The target is a PD-(D/E)XK nuclease-like domain-containing protein from Klebsiella pneumoniae; the sequence shown may be one domain of it.

Target: SHYWTDPETGELCRIRPDKRLKNHPVLLDVKKVADMERFSRHIEEFRYHVQDAMYREGTQQTTGVPHGFFFLAVSETIDCGRYPVRVFELDAQDVDTGYALYRRDLNTYHQCRETGDWGGFEVIKRPEWARKQDMYV

The binder is an 80-residue minibinder, and this starting sequence was the first working design.

Starting binder: RRRRERREAAIEAGLEAAESMFARARALGPPIDEDLLDLALETALVAFSVPFDDDDDDDDGDDIERLEREVRRQYEEFKQ

Folding the sequences together gives this model.
């Protein structure tokens, strides 16, 4: 796991990358899929573009080096000892959208903590980006 | 015998990963050059390891050399 304090909000953040390549500034995240053609739907459903943005930011904060992010999609179905495998990278628009969502959710969480009138009690909840997913479908 | 079948599947996984990267580069960039080749080789090695959940294959040297040769062949084909 990698931890950092977000410089704009002061909130403590954490990521757990599957693999960081030794010789390249690239994170590699293994995703097991049942159907390779549905992977783009899974990105939206599970907010992989938000994960992408958060992981890039966290790795840059902890290493000082901008990193790329690849999905290594591996089929759960093995036929005749073969694995269908694809490497995906989100396009710039989807990365930007994920970053905007990550920043908005982190800022919303921070504002709730700052303006909360809990008086010493805090209600712990999932990050806003996860809760926002619940609202859309 | 089962091990040989797993080794072939692992090589195929690595080749598919590298091919996916070269195909993307041809369509969208970045340029297909030696930096991309080196990245594809390292990514292919990660994909090679995915079919094995543990570290029971200490004798992967020949398979790794074969994978690297095939990835380099793909690279030359995609550069054209």
């Amino acid at each position: 796991s990698h931890y950092w304090t977000d410089p704009e909000t002061g909130e403590l953040c954490r990521i757990r990358p599957d693999k960081r390549l030794k010789n390249h500034p690239v994170l590699l995240d293994v995703k097991k899929v049942a159907d390779m053609e549905r992977f783009s739907r899974h990105i939206e459903e599970f907010r992989y573009h938000v994960q992408d943005a958060m992981y890039r930011e966290g790795t840059q904060q902890t290493t000082g080096v901008p990193h790329g992010f690849f999905f290594l999609a591996v089929s759960e179905t093995i036929d005749c000892g073969r694995y269908p495998v694809r490497v995906f990278e989100l396009d710039a628009q989807d990365v930007d959208t994920g970053y905007a969502l990550y920043r908005r959710d982190l800022n919303t969480y921070h504002q709730c903590r700052e303006t909360g009138d809990w008086g010493g009690f805090e209600v712990i909840k999932r990050p806003e980006w996860a809760r926002k997913q619940d609202m859309y479908v | 015998r089962r091990r040989r079948e797993r080794r072939e599947a692992a090589i195929e996984a690595g080749l598919e990963a590298a091919e996916s990267m070269f195909a993307r580069a041809r369509a969208l960039g970045p340029p297909i050059d030696e930096d991309l080749l080196d990245l594809a080789l390292e990514t292919a090695l990660v994909a090679f390891s995915v079919p094995f959940d543990d570290d029971d294959d200490d004798d992967d040297g020949d398979d790794i050399e074969r994978l690297e040769r095939e990835v380099r062949r793909q690279y030359e084909e995609f550069k054209q």

Everything said here about structure and binding comes from computer prediction, not from laboratory measurement.

The target site combines a greasy floor with a polar rim. Its strands present V26, L28, V30, F70, L72, V74, S75, V85, R86 and V87. The loops around them add K19, L21, K22, H24, I78, G81, R82, Y83, P84 and E89, so much of the rim is positively charged.

In the starting model, two binder helices covered this site. On helix 1, E16 and S20 hydrogen-bonded to the target backbone at V85 and V87, M21 packed against V87, and R24 formed a salt bridge with E89. On helix 2, D38 and L39 met H24, and L39 also reached F70. E42 lay over L21 and K22, T43 and V46 covered L28, A47 touched L72, and P51 touched Y83.

## Mutant 1: four edits across both helices

This mutant combined A13K, E16V, S20D and V46M. Together they were predicted to be deleterious, by a clear margin. In the working design, binder E16 and S20 hydrogen-bonded to the target backbone at V85 and V87, V46 packed on K19 and L28, and A13 only grazed Y83 and V85. The mutant gave no reliable placement, so its new contacts cannot be read. One likely factor is that valine at 16 cannot make a side-chain hydrogen bond, but the four effects cannot be separated. The working design stayed unchanged.

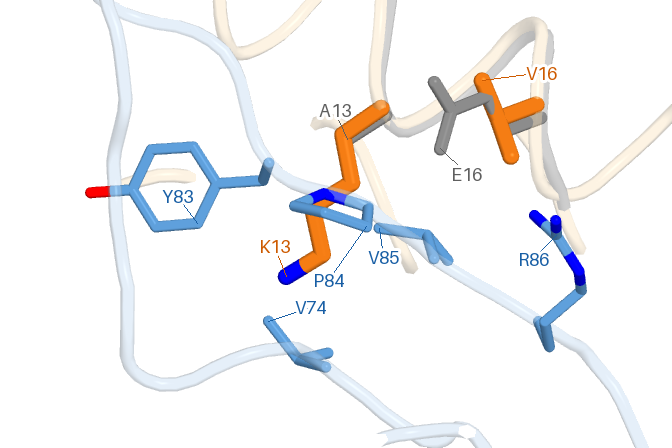
A13K and E16V laid onto the earlier design's pose, near target V74, Y83, P84, V85 and R86, with old side chains gray, new ones orange and target residues blue. These views use one predicted model apiece and draw its polar contacts as dashes; the discussion ignores those that don't recur across predictions.

## Mutant 2: one edit on each helix

S20R and V46A were tried together. The pair was predicted to be strongly deleterious. Binder S20 had packed on R86 and V87 and hydrogen-bonded to V87's backbone, while V46 had covered K19 and L28. No trustworthy pose emerged. Arginine at 20 probably brought a large positive charge too close to target R86, and alanine at 46 offered less greasy surface; either could have contributed. Neither edit was kept.

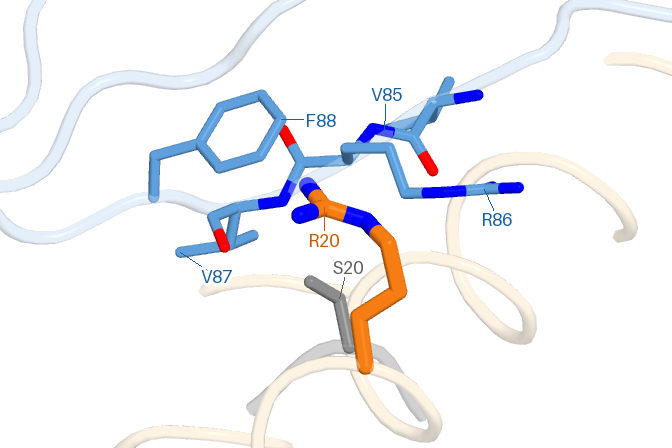
S20R laid onto the earlier design's pose, near target V85, R86, V87 and F88.

## Mutant 3: two neighbors on helix 1

The edits were A13L and E16D. Their combination was predicted to be deleterious. Binder A13 sat at the edge of Y83 and V85, and E16 packed on V85 while bonding to its backbone. The modelled interface was too uncertain to show what replaced those contacts. Aspartate keeps the charge of glutamate but is shorter, which may have weakened its reach; the bulkier leucine may also have mattered. The working design was retained.

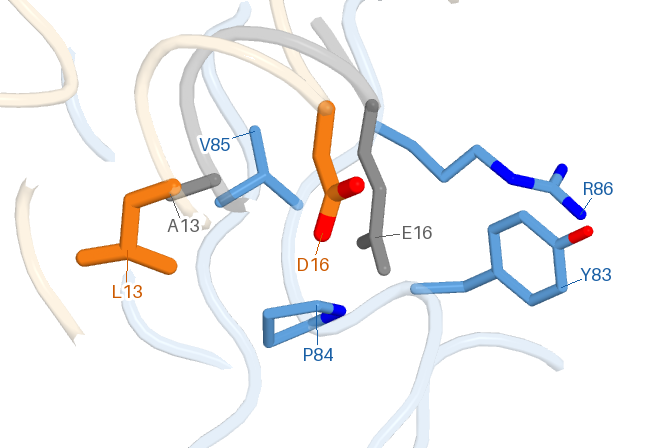
E16D and A13L beside target Y83, P84, V85 and R86.

## Mutant 4: a remote site and a contact site

E5P was paired with E42F. The result was predicted to be strongly deleterious. Binder E5, on helix 1, had no lasting target contact, whereas E42 packed on L21 and K22 and hydrogen-bonded to the backbone of K22 and N23. The mutant had no dependable binding pose. Phenylalanine cannot replace those side-chain hydrogen bonds, and proline tends to disrupt helices, so both edits are plausible causes. Both were dropped.

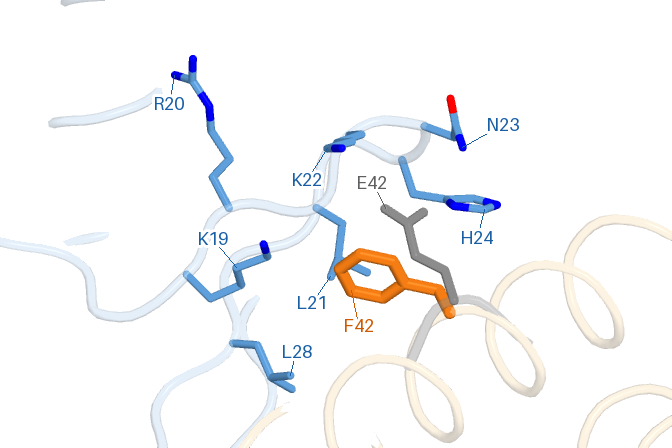
E42F laid onto the earlier design's pose, near target K19, R20, L21, K22, N23, H24 and L28.

## Mutant 5: two small residues enlarged

Here A13Q and A47L replaced an alanine on each helix. Together they were predicted to be strongly deleterious. Binder A13 lay near Y83 and V85, and A47 packed on L72. Although leucine is greasy like its target neighbor, the model found no convincing arrangement for the mutant. Added bulk in a space that had held alanine is a possible reason, but the pair does not show which position was responsible. Both alanines remained.

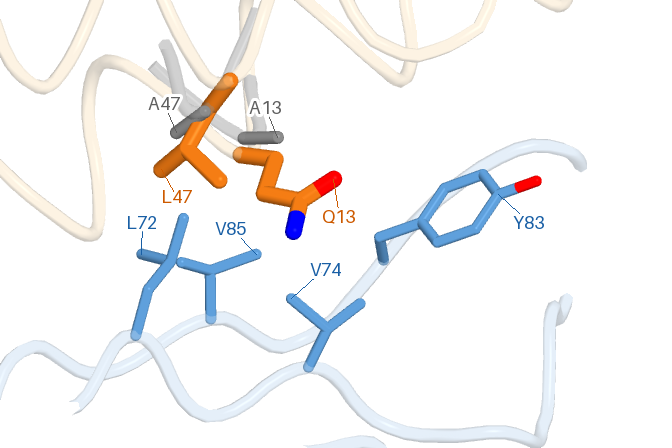
A13Q and A47L laid onto the earlier design's pose, near target L72, V74, Y83 and V85.

## Mutant 6: four edits along helix 2

D35E, L39E, A47E and P51A were introduced together. This set was predicted to be strongly deleterious. Binder L39 had packed on H24 and F70, A47 on L72 and P51 on Y83, with D35 only brushing H24. The new interface could not be placed with confidence. Acidic side chains at 39 and 47 were probably poorly matched to greasy F70 and L72, though the separate contributions are unknown. None of the four was carried forward.

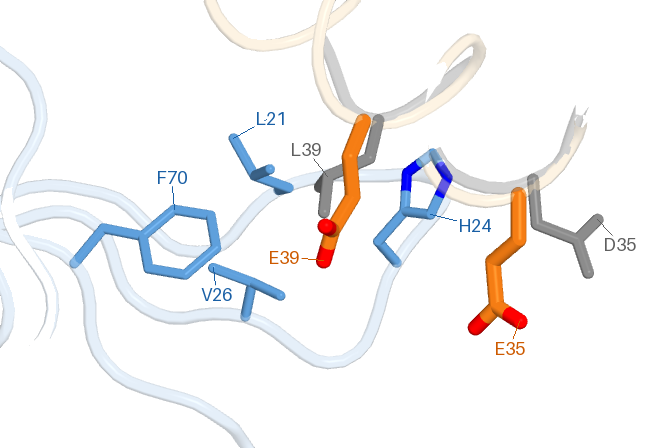
L39E and D35E laid onto the earlier design's pose, near target L21, H24, V26 and F70.

## Mutant 7: a smaller greasy residue

This mutant carried E5D and L39V. It was predicted to be deleterious. Binder E5 had no steady partner on the target, while L39 packed on H24 and F70 and its own backbone hydrogen-bonded to H24. The mutant's contacts were not resolved with confidence. Valine is smaller than leucine and may have covered less of the greasy surface, but E5D was not tested separately. The working design kept E5 and L39.

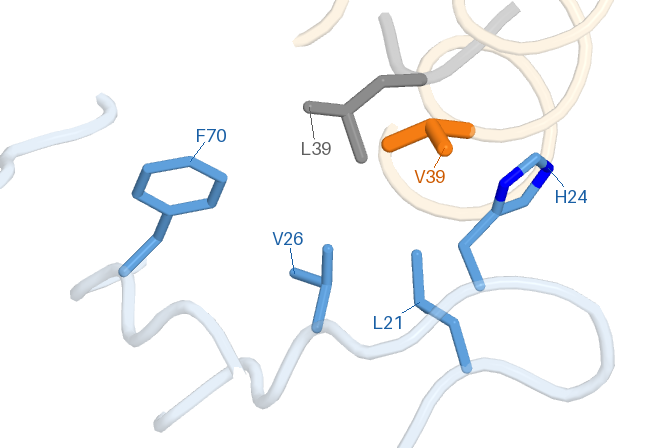
L39V beside target L21, H24, V26 and F70.

## Mutant 8: a site away from the interface

E5M was made alone. It was predicted to be neutral. Binder residue 5, on helix 1, had no steady target contact before the edit and none after it. Exchanging a charged side chain for a greasy one therefore brought no new interaction, which fits the unchanged prediction. The working design still had E5.

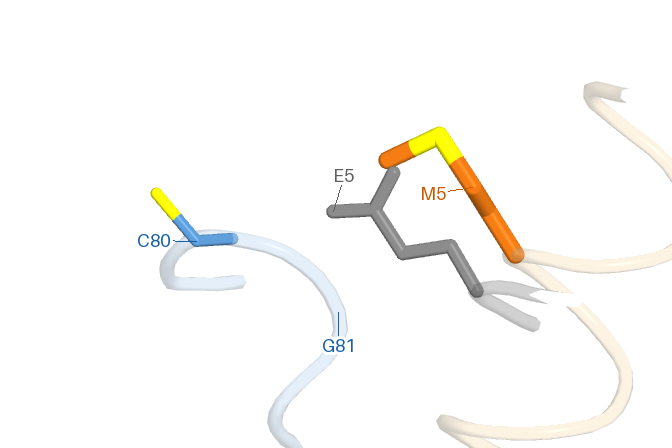
E5M near target C80 and G81.

## Mutant 9: two polar contacts edited

S20A and D38Q were combined. The pair was predicted to be deleterious. Binder S20 had hydrogen-bonded to the backbone of V87, and D38 had hydrogen-bonded to H24 while packing on it. No firm pose was available for comparison. Alanine's side chain cannot supply the bond made by serine, a likely part of the explanation; the share due to glutamine at 38 is unknown. S20 and D38 stayed.

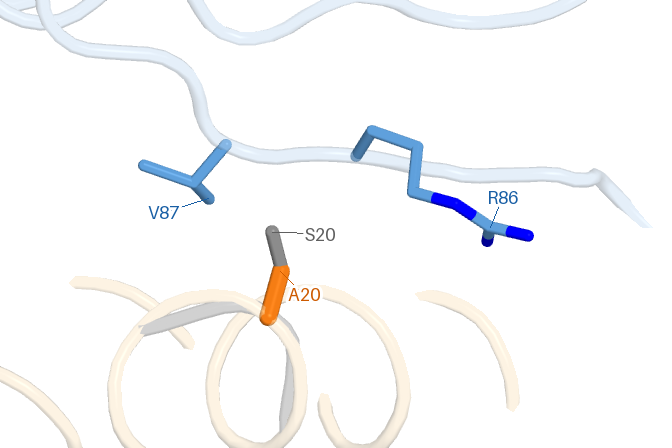
S20A laid onto the earlier design's pose, near target R86 and V87.

## Mutant 10: leucine cut back to alanine

L39A was tested alone. It was predicted to be deleterious. This time the contacts were readable: the binder's backbone at 39 still hydrogen-bonded to H24, and A39 still packed on that residue, but contact with F70 disappeared. The smaller side chain probably left part of the greasy surface uncovered. Keeping the backbone bond was evidently not enough, and L39 was restored.

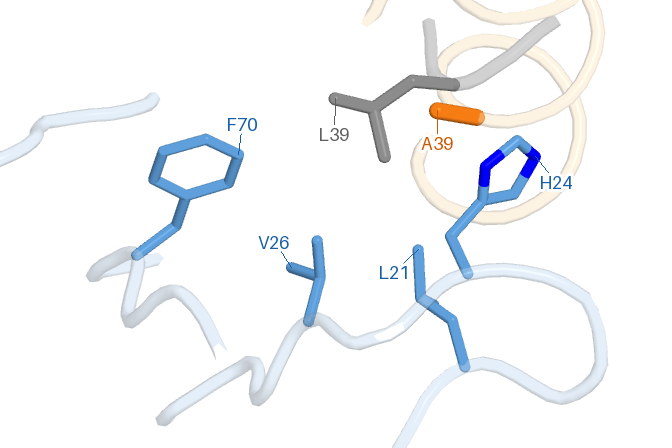
L39A beside target L21, H24, V26 and F70.

## Mutant 11: two lysines

R24K and E42K were made together. They were predicted to be strongly deleterious. Binder R24 had formed a salt bridge with E89, and E42 had packed on L21 and K22 with hydrogen bonds to the backbone of K22 and N23. The mutant lacked a credible pose. Lysine at 42 reversed the binder's charge beside target K22, so repulsion is a likely contributor. R24K preserved charge, but its own effect was not isolated. Neither lysine was kept.

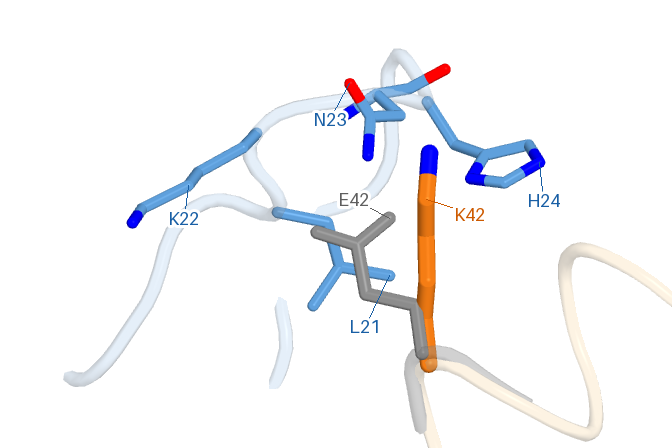
E42K laid onto the earlier design's pose, near target L21, K22, N23 and H24.

## Mutant 12: both ends of the helix 2 contact

The next pair was L39M and P51Y. It was predicted to be beneficial. M39 packed on L21 and H24, giving up L39's contact with F70 and its backbone hydrogen bond to H24. Y51 kept the contact with Y83, added V74, and hydrogen-bonded to the backbone of S75; V46 also gained L72. Tyrosine's combination of an aromatic ring and a polar group suits this mixed surface, a probable advantage, but the pair leaves the credit shared. Both edits entered the working design.

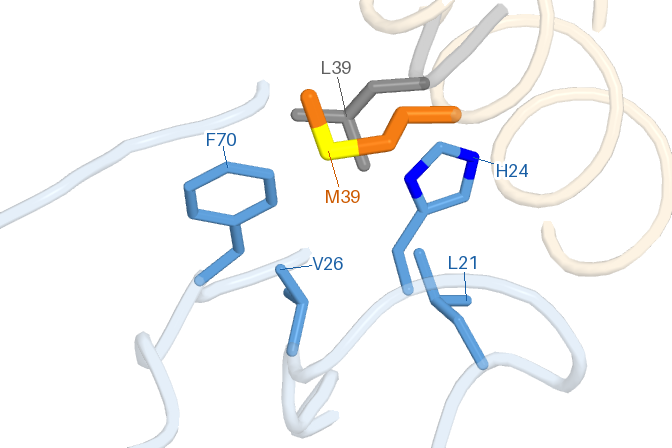
L39M beside target L21, H24, V26 and F70.

## Mutant 13: acid to amide

E42Q was added alone. It was predicted to be beneficial. Binder Q42 still packed on L21 and K22 and hydrogen-bonded to K22's backbone, while the bonds E42 had made to N23 were gone. Nearby, T43 gained contact with L72. Glutamine is uncharged but still polar, so it could preserve the K22 interaction; the contacts do not fully explain why the prediction improved. E42Q joined L39M and P51Y in the working design.

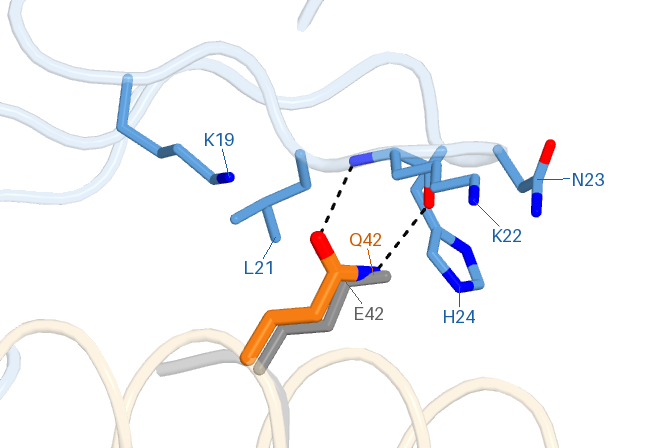
E42Q beside target K19, L21, K22, N23 and H24.

## Mutant 14: leucine returned at position 39

S20N and M39L were tried in this new background. Together they were predicted to be strongly deleterious. N20 kept the contacts of S20 with R86 and V87, including the hydrogen bond to V87's backbone. L39 kept M39's contacts with L21, H24 and V26 and regained a backbone bond to H24. Elsewhere, D35 lost H24 and T43 lost L72. These modest changes do not account for so large a drop. The working design kept S20 and M39.

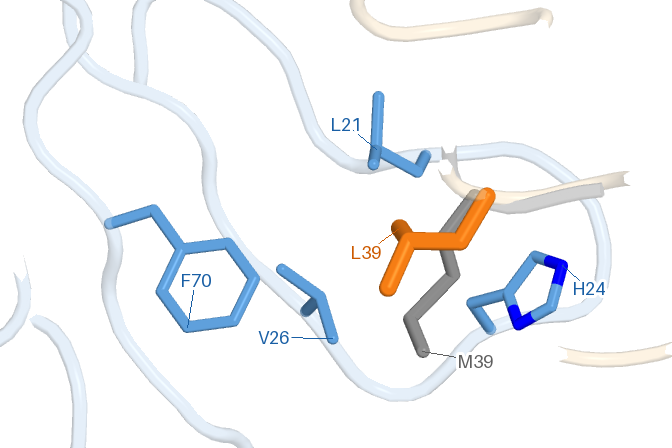
M39L beside target L21, H24, V26 and F70.

## Mutant 15: the acidic pair on helix 1

This mutant joined E12D to E16Q. The pair was predicted to be beneficial. In the working design, binder E16 held a salt bridge with R82 and packed on V85, while E12 merely skirted R82. Now D12 took over the salt bridge, and Q16 packed on R82, P84 and V85 and hydrogen-bonded to the backbone of Y83 and V85. Opposite charges at D12 and R82, with a neutral polar residue at 16, offer a plausible reason. T43 lost L72, without preventing the gain. Both edits were carried forward.

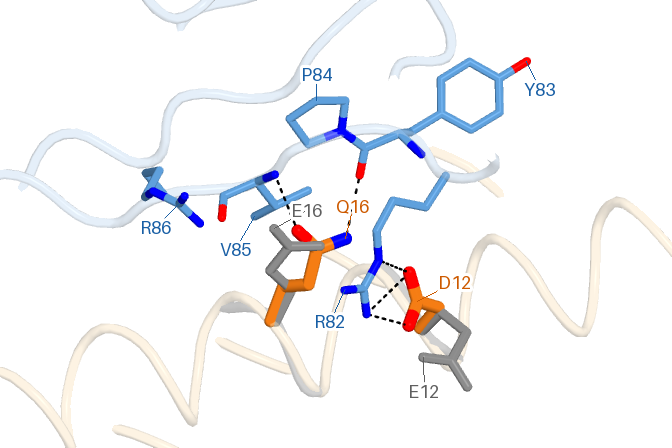
E16Q and E12D beside target R82, Y83, P84, V85 and R86.

## Mutant 16: a side chain removed

Q42G was made alone. It was predicted to be deleterious. Q42 had packed on L21 and K22 and hydrogen-bonded to K22's backbone; G42 kept only a marginal contact with L21. Glycine has no side chain to replace those interactions, which probably explains the decline. Q42 remained in the working design.

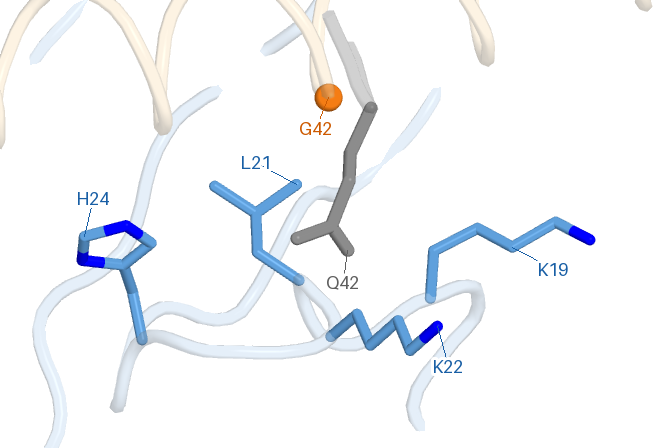
Q42G beside target K19, L21, K22 and H24.

## Mutant 17: more greasy surface on helix 2

T43I was introduced by itself. It was predicted to be neutral. Binder T43 had packed on L28, whereas I43 reached L21, L28 and F70. The larger greasy side chain matched its neighbors, yet these added contacts brought no predicted improvement. The working design therefore kept T43.

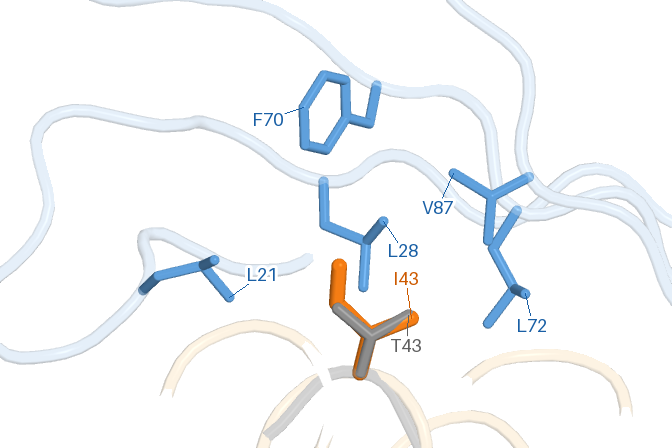
T43I beside target L21, L28, F70, L72 and V87.

## Mutant 18: isoleucine with three helix 1 edits

R1G, R4E, A9L and T43I were combined. The set was predicted to be beneficial. I43 again packed on L21, L28 and F70, and L9 kept A9's contact with Y83. D12 added packing on R82 to its salt bridge. Residues 1 and 4 had no steady target contact before or after. Since T43I alone had been neutral, the gain probably needed at least one of the other edits, but the contacts do not identify which. All four were accepted.

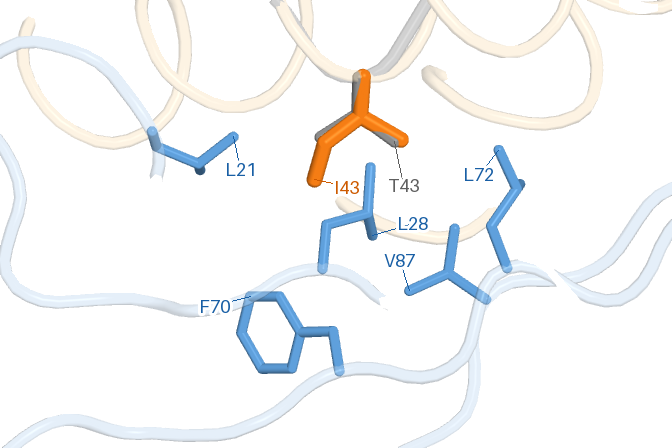
T43I, shown in the mutant that also carries R1G, R4E and A9L, beside target L21, L28, F70, L72 and V87.

## The final design

Mutant 18 was the best design overall, with a large predicted improvement over the start and a confidently modelled interface. It carried R1G, R4E, A9L, E12D, E16Q, L39M, E42Q, T43I and P51Y.

Final binder: GRREERRELAIDAGLQAAESMFARARALGPPIDEDLLDMALQIALVAFSVYFDDDDDDDDGDDIERLEREVRRQYEEFKQ

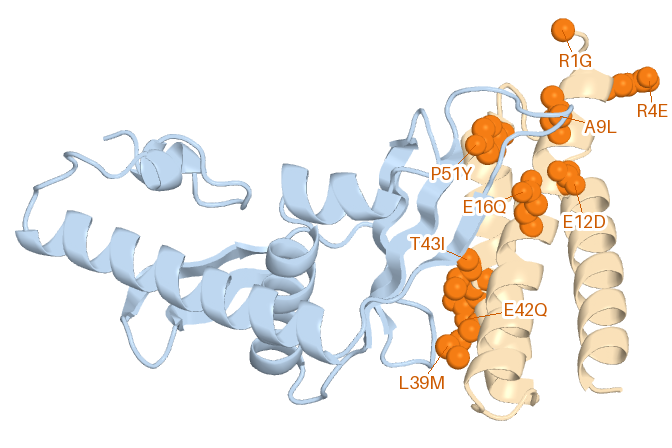
The whole final complex, with the target pale blue, the binder pale orange and side chains that differ from the start shown as orange spheres.

## What this target wants from a binder

The predictions favor a binder that covers the greasy strands while meeting the charged rim with selected polar groups. On helix 1, D12 pairs with R82, Q16 bonds to the backbone of Y83 and V85, S20 bonds to that of V87, and R24 pairs with E89. Small polar serine is the safest choice at 20: aspartate, arginine, alanine and asparagine all appeared in deleterious mutants, though never alone.

On helix 2, position 39 favors a sizeable, flexible greasy side chain. Methionine did well alongside P51Y; alanine alone was deleterious, and glutamate and valine fared poorly in combinations. Position 42 favors glutamine, which keeps contact with K22; glycine removes that contact, while lysine and phenylalanine came in strongly deleterious pairs. Tyrosine at 51 can serve both V74 and Y83 and bond to S75's backbone.

I43, V46 and A47 cover L28, F70 and L72 between them. More greasy contact is not automatically better, since T43I alone was neutral. Alanine at 47 is the cautious choice, because leucine and glutamate both appeared in strongly deleterious mutants, again with other edits. What to avoid, then, is added positive charge near K22 or R86, acids facing the greasy strands, and the loss of side chains that bond to the target's backbone.